Engineer: The target is a subtilisin inhibitor domain-containing protein from Pseudonocardiaceae: MAFFEPIGACVLALACMAPAQPAESTFQLTSHDTRGRVGTVSLTCEPTGGSHPRRGNACDKLSEVDGKFDRLRAEPRACTLEYNPVDVSAVGKWRGEPVTFRTSYANPCVADNESAGVFTF

The starting design is a 73-residue minibinder: DLRNLSPEEKERLRELMRELMQEMNAIFKEIYREMAREASDGGEPSPEEERPYNELHIAFQRMFNELFREINQ

Predicted structure:
Amino acid sequence: MAFFEPIGACVLALACMAPAQPAESTFQLTSHDTRGRVGTVSLTCEPTGGSHPRRGNACDKLSEVDGKFDRLRAEPRACTLEYNPVDVSAVGKWRGEPVTFRTSYANPCVADNESAGVFTF
Amino acid sequence: DLRNLSPEEKERLRELMRELMQEMNAIFKEIYREMAREASDGGEPSPEEERPYNELHIAFQRMFNELFREINQ
């Protein structure tokens, strides 16, 4: 009697505390600039999560291109023509499929625009 | 083919690209100032007046980004 009822209540309480459902997609994203600054964030999608400051947008943009980072884009906008390279990487899985992506952008504004904000953190 | 360049040659191309981007920024600033001077609003271009400037700027930006990737891949 007591074991079943208290155990049941504990299970319900744990479920209400937002159980860690495995995300369909998970990534570790890294950004490295010429000044030695390194940004690293986690990103999960379906459900959205991780430390990425714009994770909702990042998941939406990746969904539009089916996780193909090289297909990321936003509405084109002008950036100052600055030579301040940003090296980025993504390692993880998109809907269970392994993904490894690396590229460089000429500057942070281009990185934000061409990645649709996915490498902005 | 840029992939066949020595590390020293690639570094010289990076230096040249850096200098060219700085010069092109100055040119685009001058183009914008001239556009603003001619604006119907006395110095603030409308979105329609800015469109050709933005399209040209974005085209050069894309060309530089492609060259950048070829040098640094």

How does it sit?

Analyst: Two binder helices lie against the target loop running from Pro76 to Tyr83. The first covers target Leu81 and Tyr83, while the second follows the loop and reaches target Ser104 to Ala106, Val110 and Glu114. All structures and binding effects here are computed estimates that await experimental confirmation.

Engineer: Consider arginine in place of the binder's Met24, with leucine in place of Arg69. Does that raise, lower, or preserve binding?

Analyst: It sharply lowers predicted binding. Met24, on the first helix, grazes target Leu81, and Arg69, on the second, forms a salt bridge with target Glu114. The new design has no reliable pose, so I cannot blame either substitution individually.

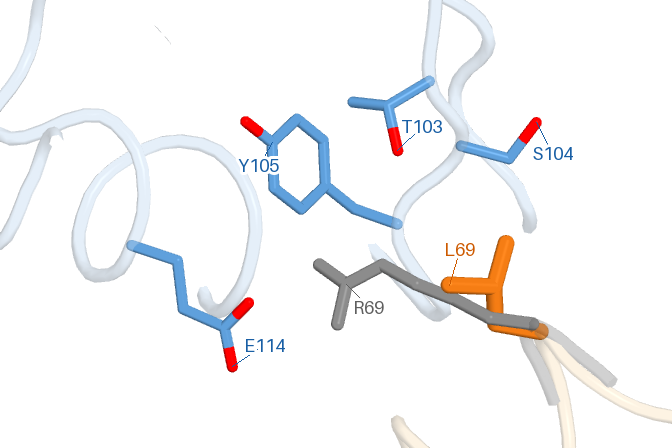
Leucine in place of Arg69, overlaid on the earlier pose near target Tyr105 and Glu114, with the old side chain gray, the new orange and the target blue. Throughout, dashed lines are the polar contacts of just the one model drawn; some don't hold up in repeat predictions, and the text doesn't count them.

Engineer: How does binding shift, if at all, with valine in place of His57 and tyrosine in place of Phe60?

Analyst: It shifts far upward in the prediction. Val57 keeps histidine's contact with target Ala78 but loses its hydrogen bond to the target's Cys79 backbone. Tyr60 brushes target Leu81, where phenylalanine had no steady contact. Neither can take sole credit. Both enter the parent sequence, the best design so far, on which the next is built and judged.

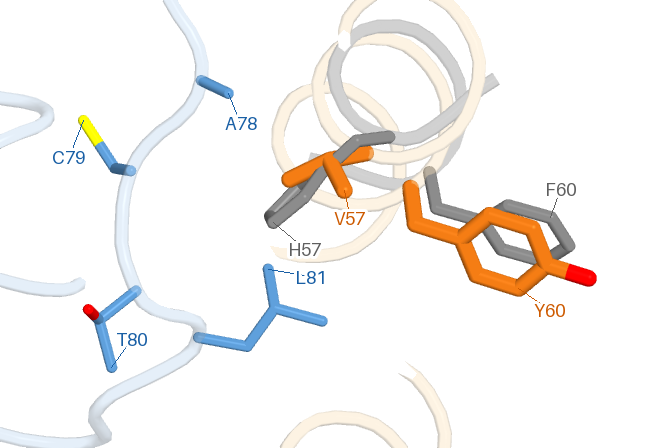
Valine in place of His57 and tyrosine in place of Phe60, near target Ala78 and Leu81.

Engineer: Good or bad for binding: methionine in place of Phe64?

Analyst: Bad, as modelled. The ring on the second helix rests against target Leu81, while methionine makes no lasting contact, and binder Met21 loses that leucine too. A rigid ring probably encloses it better.

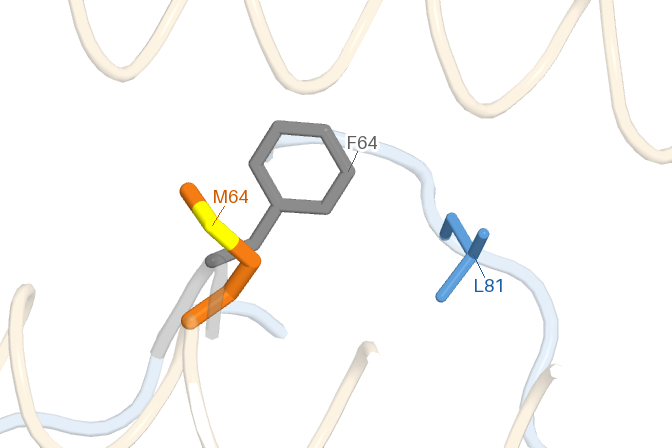
Methionine in place of Phe64, near target Leu81.

Engineer: Consider threonine in place of Asn25, with asparagine in place of Phe68. Is binding raised, lowered, or preserved?

Analyst: Roughly preserved, by prediction, so the parent sequence stays. Thr25 keeps a hydrogen bond to the target's Leu81 backbone but loses the packing there. Asn68 trades some of the ring's broad contact for hydrogen bonds to target Tyr83, Ser104 and Tyr105.

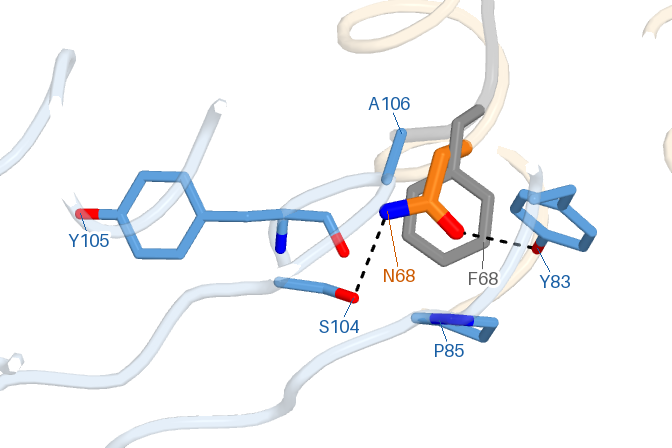
Asparagine in place of Phe68, near target Tyr83, Ser104 and Tyr105.

Engineer: Can you tell me how binding shifts with only threonine in place of Asn25?

Analyst: The estimate shifts steeply downward. This first-helix position again keeps its bond to target Leu81 without asparagine's packing, and binder Met17 loses target Tyr83. The shorter, branched side chain may fit the loop less well.

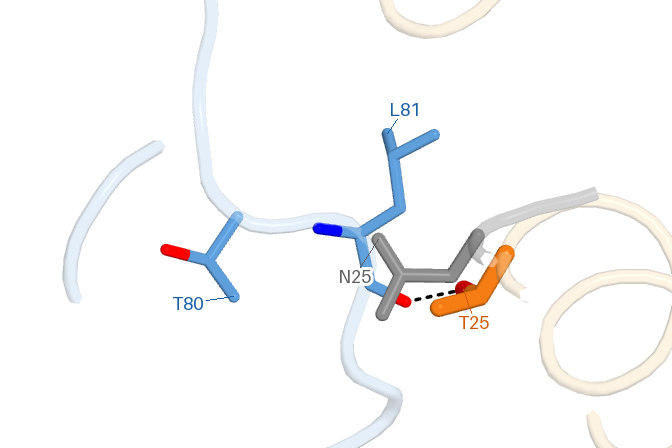
Threonine in place of Asn25, near target Thr80 and Leu81.

Engineer: Good or bad: lysine in place of Arg69?

Analyst: Good for predicted binding, and Lys69 joins the parent sequence. It keeps the salt bridge to target Glu114 and contact with target Tyr105. Arginine's hydrogen bonds to target Thr103 and Ser104 give way to simple contact with that serine. These changes don't clearly explain the gain.

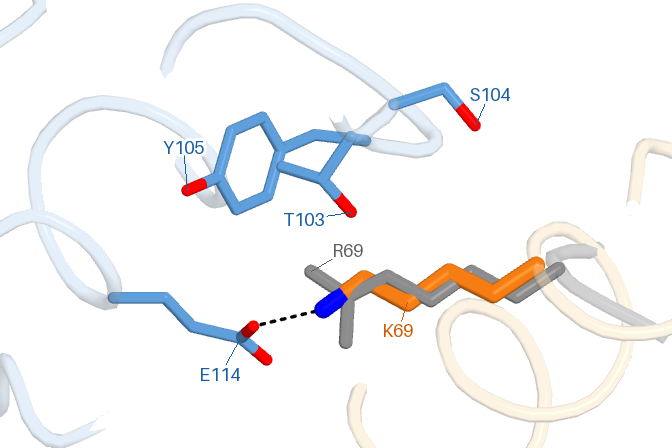
Lysine in place of Arg69, near target Ser104, Tyr105 and Glu114.

Engineer: Consider valine in place of Asn25. Does it raise, lower, or preserve binding?

Analyst: It greatly lowers computed binding. Valine still touches target Leu81, but its side chain cannot hydrogen-bond, which probably leaves that backbone without a partner.

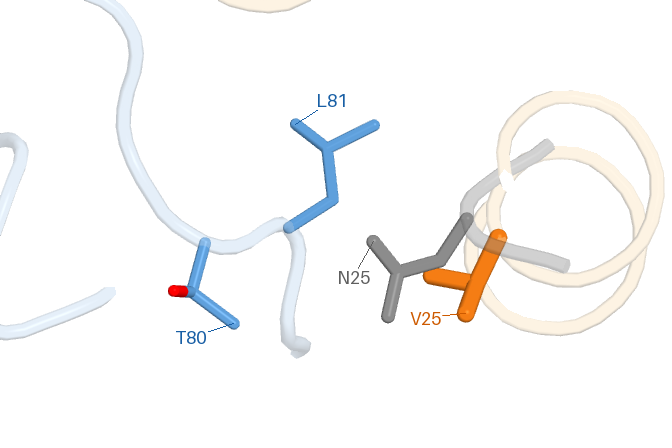
Valine in place of Asn25, near target Thr80 and Leu81.

Engineer: How does binding shift, if at all, with glutamine in place of Ile58?

Analyst: Far downward, as predicted. Isoleucine, on the second helix, lies against target Pro76, Arg77 and Ala78, whereas the glutamine design cannot be placed with confidence. That stretch seems to prefer a compact, nonpolar partner.

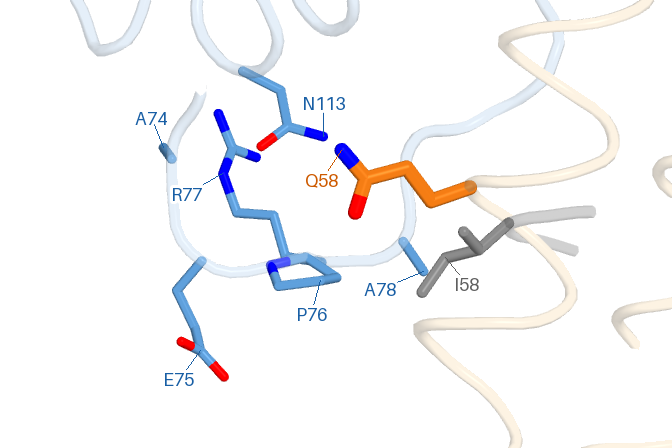
Glutamine in place of Ile58, near target Pro76, Arg77 and Ala78.

Engineer: Good or bad for binding: alanine in place of Gln61?

Analyst: Very bad, in the model. Glutamine reaches from the second helix to hydrogen-bond with the backbone of target Arg77 and Cys79. Alanine only skims target Leu81 and Val110, so the binder probably loses an anchor on the loop.

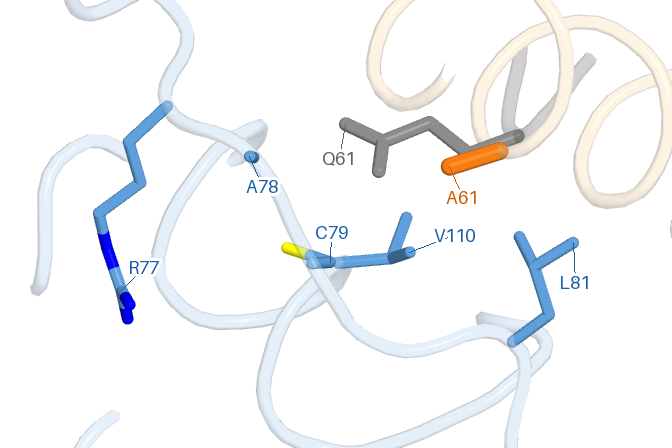
Alanine in place of Gln61, near target Arg77, Cys79 and Val110.

Engineer: Consider asparagine in place of Phe68, alone. Is binding raised, lowered, or preserved?

Analyst: Predicted binding rises greatly, and Asn68 is carried forward. Phenylalanine spreads over target Tyr83, Pro85 and Ser104 to Ala106. Asparagine still touches target Tyr83 and Ala106, and adds hydrogen bonds to the target's Tyr83 and Ser104 side chains and its Ser104 and Tyr105 backbone. An amide both donates and accepts, so it likely satisfies polar groups that a ring merely covers. This gain apparently offsets the cost of Thr25 in the earlier pair.

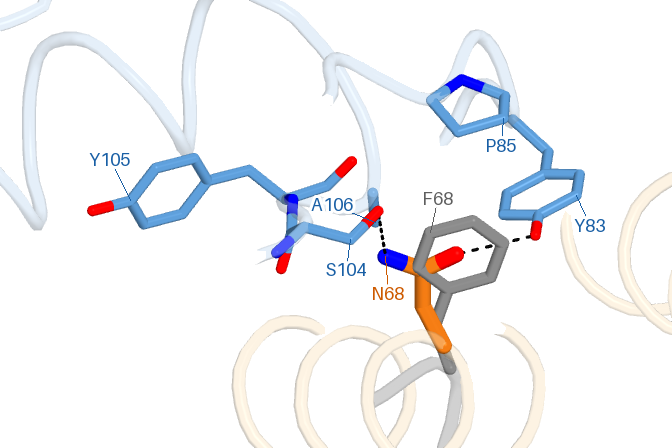
Asparagine in place of Phe68, near target Tyr83 and Ser104 to Ala106.

Engineer: Can you tell me how binding shifts with methionine in place of Asn25?

Analyst: It is expected to drop sharply. Methionine keeps contact with target Leu81 but loses the backbone bond. Together with threonine and valine, this suggests the position needs both the bond and asparagine's fit.

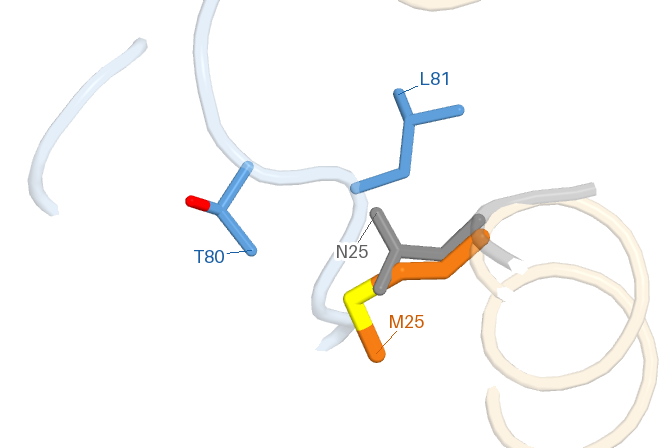
Methionine in place of Asn25, near target Thr80 and Leu81.

Engineer: Good or bad: arginine in place of Met17, with phenylalanine in place of Tyr60?

Analyst: Very bad, by prediction. In the parent sequence, Met17 leans on target Tyr83 and Tyr60 grazes target Leu81. No dependable pose emerges afterward, so the contacts cannot say which substitution is responsible.

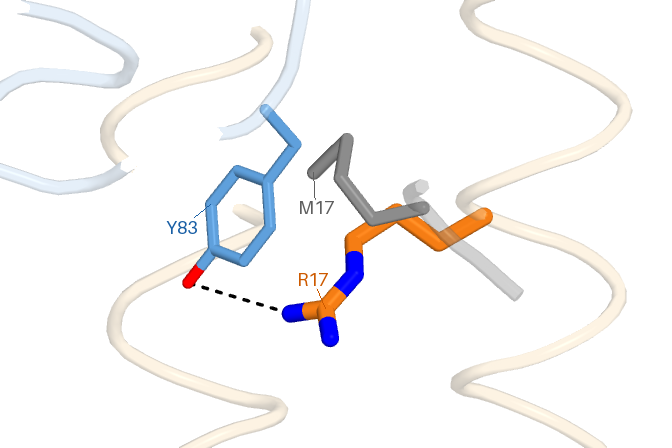
Arginine in place of Met17, near target Tyr83.

Engineer: Consider tyrosine in place of Asn54, with valine in place of Tyr60. Does that raise, lower, or preserve binding?

Analyst: It about preserves modelled binding, and neither is kept. On the second helix, position 54 still meets target Ala78 and position 60 still only brushes target Leu81. Both may be peripheral enough to tolerate different sizes.

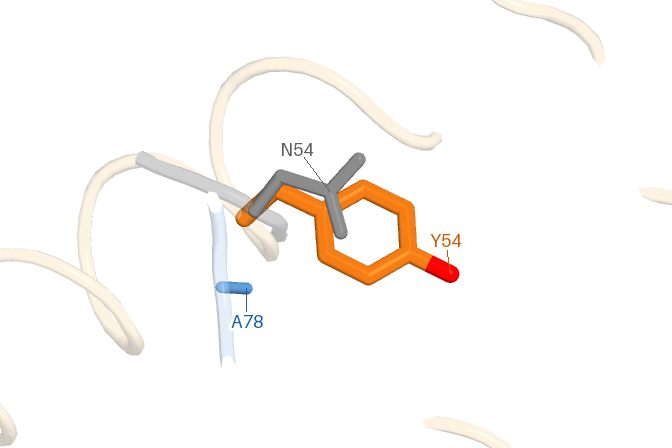
Tyrosine in place of Asn54, near target Ala78.

Engineer: How does binding shift, if at all, with valine in place of Ile58?

Analyst: The prediction hardly shifts, so Ile58 stays. Valine covers the same target residues, Pro76 to Ala78. Unlike glutamine, it is branched near the backbone and nonpolar, which appears sufficient.

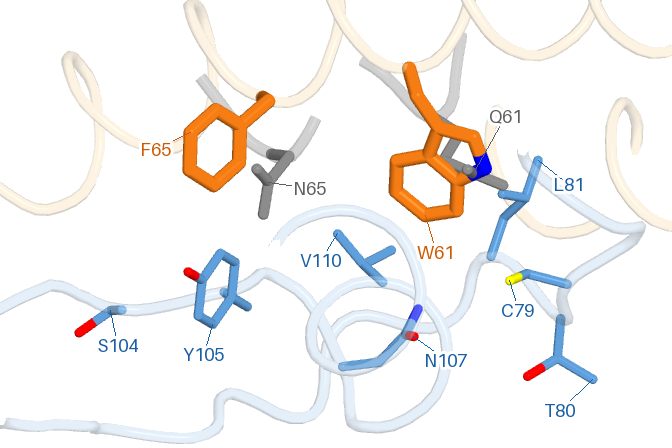
""Tryptophan in place of Gln61 and phenylalanine in place of Asn65, a separate design, near target Cys79, Leu81 and Val110.

Engineer: Good or bad for binding: tryptophan in place of Gln61, with phenylalanine in place of Asn65?

Analyst: Very bad, as computed. Gln61 bonds to the backbone of target Arg77 and Cys79, and Asn65 to target Glu114 and the target's Ala106 backbone. With both rings there is no trustworthy pose. Crowding and lost bonds are plausible causes, though neither substitution is isolated. Valine at binder position 58, by contrast, keeps isoleucine's chemistry and contacts.

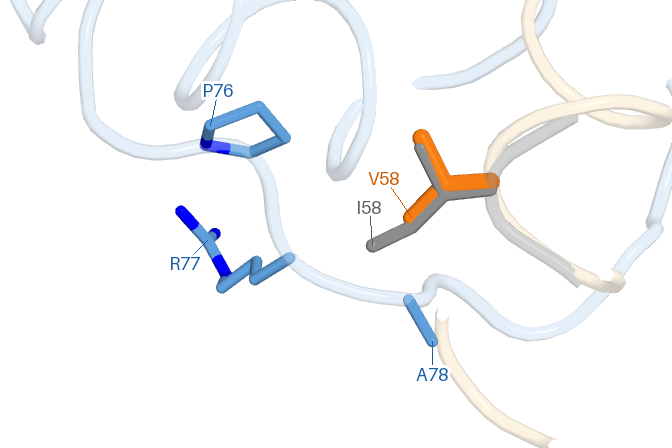
Valine in place of Ile58, near target Pro76, Arg77 and Ala78.

Engineer: Consider glutamine in place of Lys69. Is binding raised, lowered, or preserved?

Analyst: Roughly preserved, in the prediction, and Lys69 stays. The salt bridge to target Glu114 goes, as does binder Asn65's bond to it. New hydrogen bonds to target Thr103 and the target's Ser104 backbone may compensate.

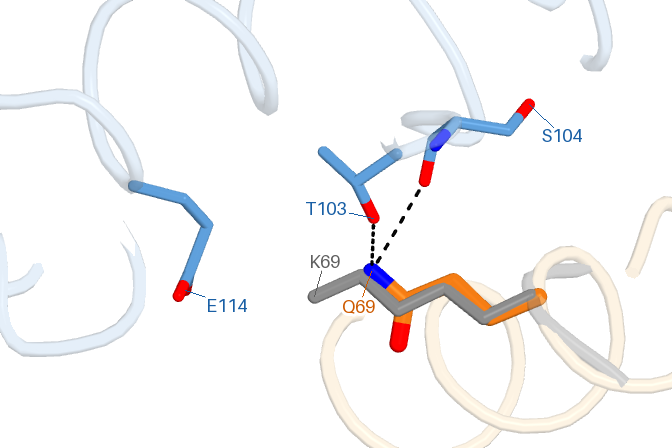
Glutamine in place of Lys69, near target Thr103, Ser104 and Glu114.

Engineer: How does binding shift with threonine in place of Lys69?

Analyst: Computed binding doesn't appreciably shift, so the parent sequence stands. The same links to target Glu114 disappear, while threonine bonds to the target's Ser104 backbone. A positive charge here seems optional.

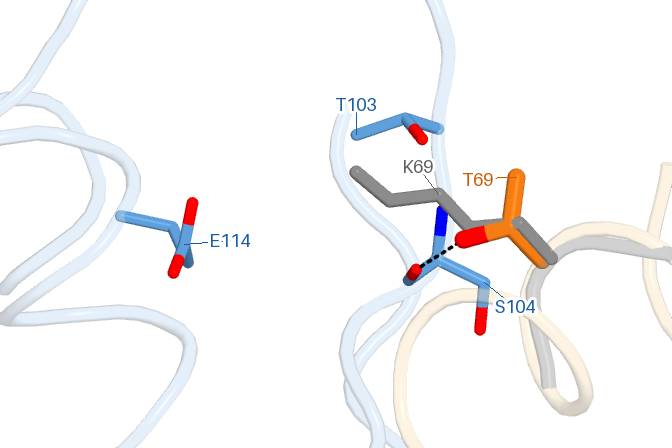
Threonine in place of Lys69, near target Ser104 and Glu114.

Engineer: Good or bad: histidine in place of Gln61?

Analyst: Very bad for predicted binding. Histidine keeps the backbone bond to target Cys79 but not the one to target Arg77. Binder Ile58 also loses target Ala78, and binder Asn65 loses target Val110 and Glu114, suggesting that the ring unsettles its neighbors.

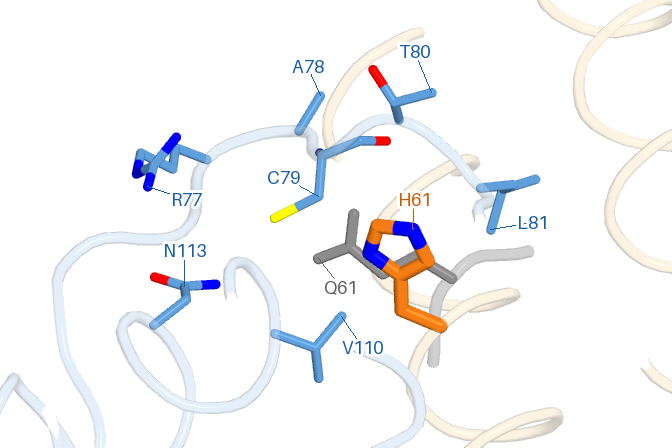
Histidine in place of Gln61, near target Arg77, Cys79 and Val110.

Engineer: Which design is best overall?

Analyst: The one with Val57, Tyr60, Asn68 and Lys69, predicted to bind far better than the start, with a confidently modelled interface: DLRNLSPEEKERLRELMRELMQEMNAIFKEIYREMAREASDGGEPSPEEERPYNELVIAYQRMFNELNKEINQ

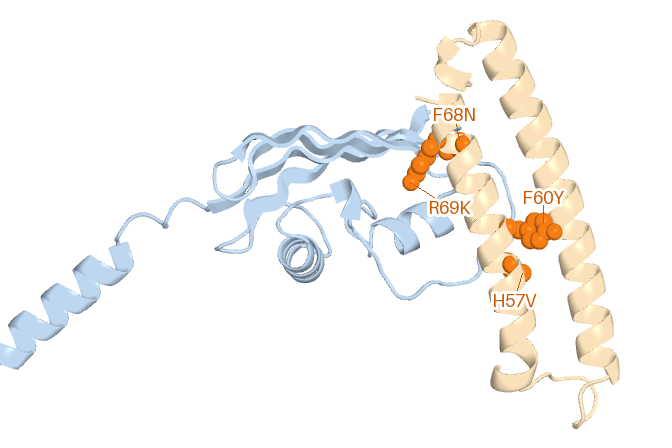
The final complex, with the target pale blue, the binder pale orange and side chains that differ from the start as orange spheres.

Engineer: What does this target want from a binder?

Analyst: The predictions favor well-placed amides: binder Asn25 and Gln61 on the target loop's backbone, and binder Asn68 between target Tyr83 and Ser104. Binder Asn65 adds hydrogen bonds, though its own contribution is not isolated. Around these, they favor a branched nonpolar side chain at binder position 58 and phenylalanine at 64, against target Leu81. Binder position 69 accepts lysine, glutamine or threonine.

They disfavor threonine or nonpolar residues at binder position 25, glutamine at 58, alanine or histidine at 61, and methionine at 64. At 68, they prefer a small hydrogen-bonding amide to phenylalanine's broad ring.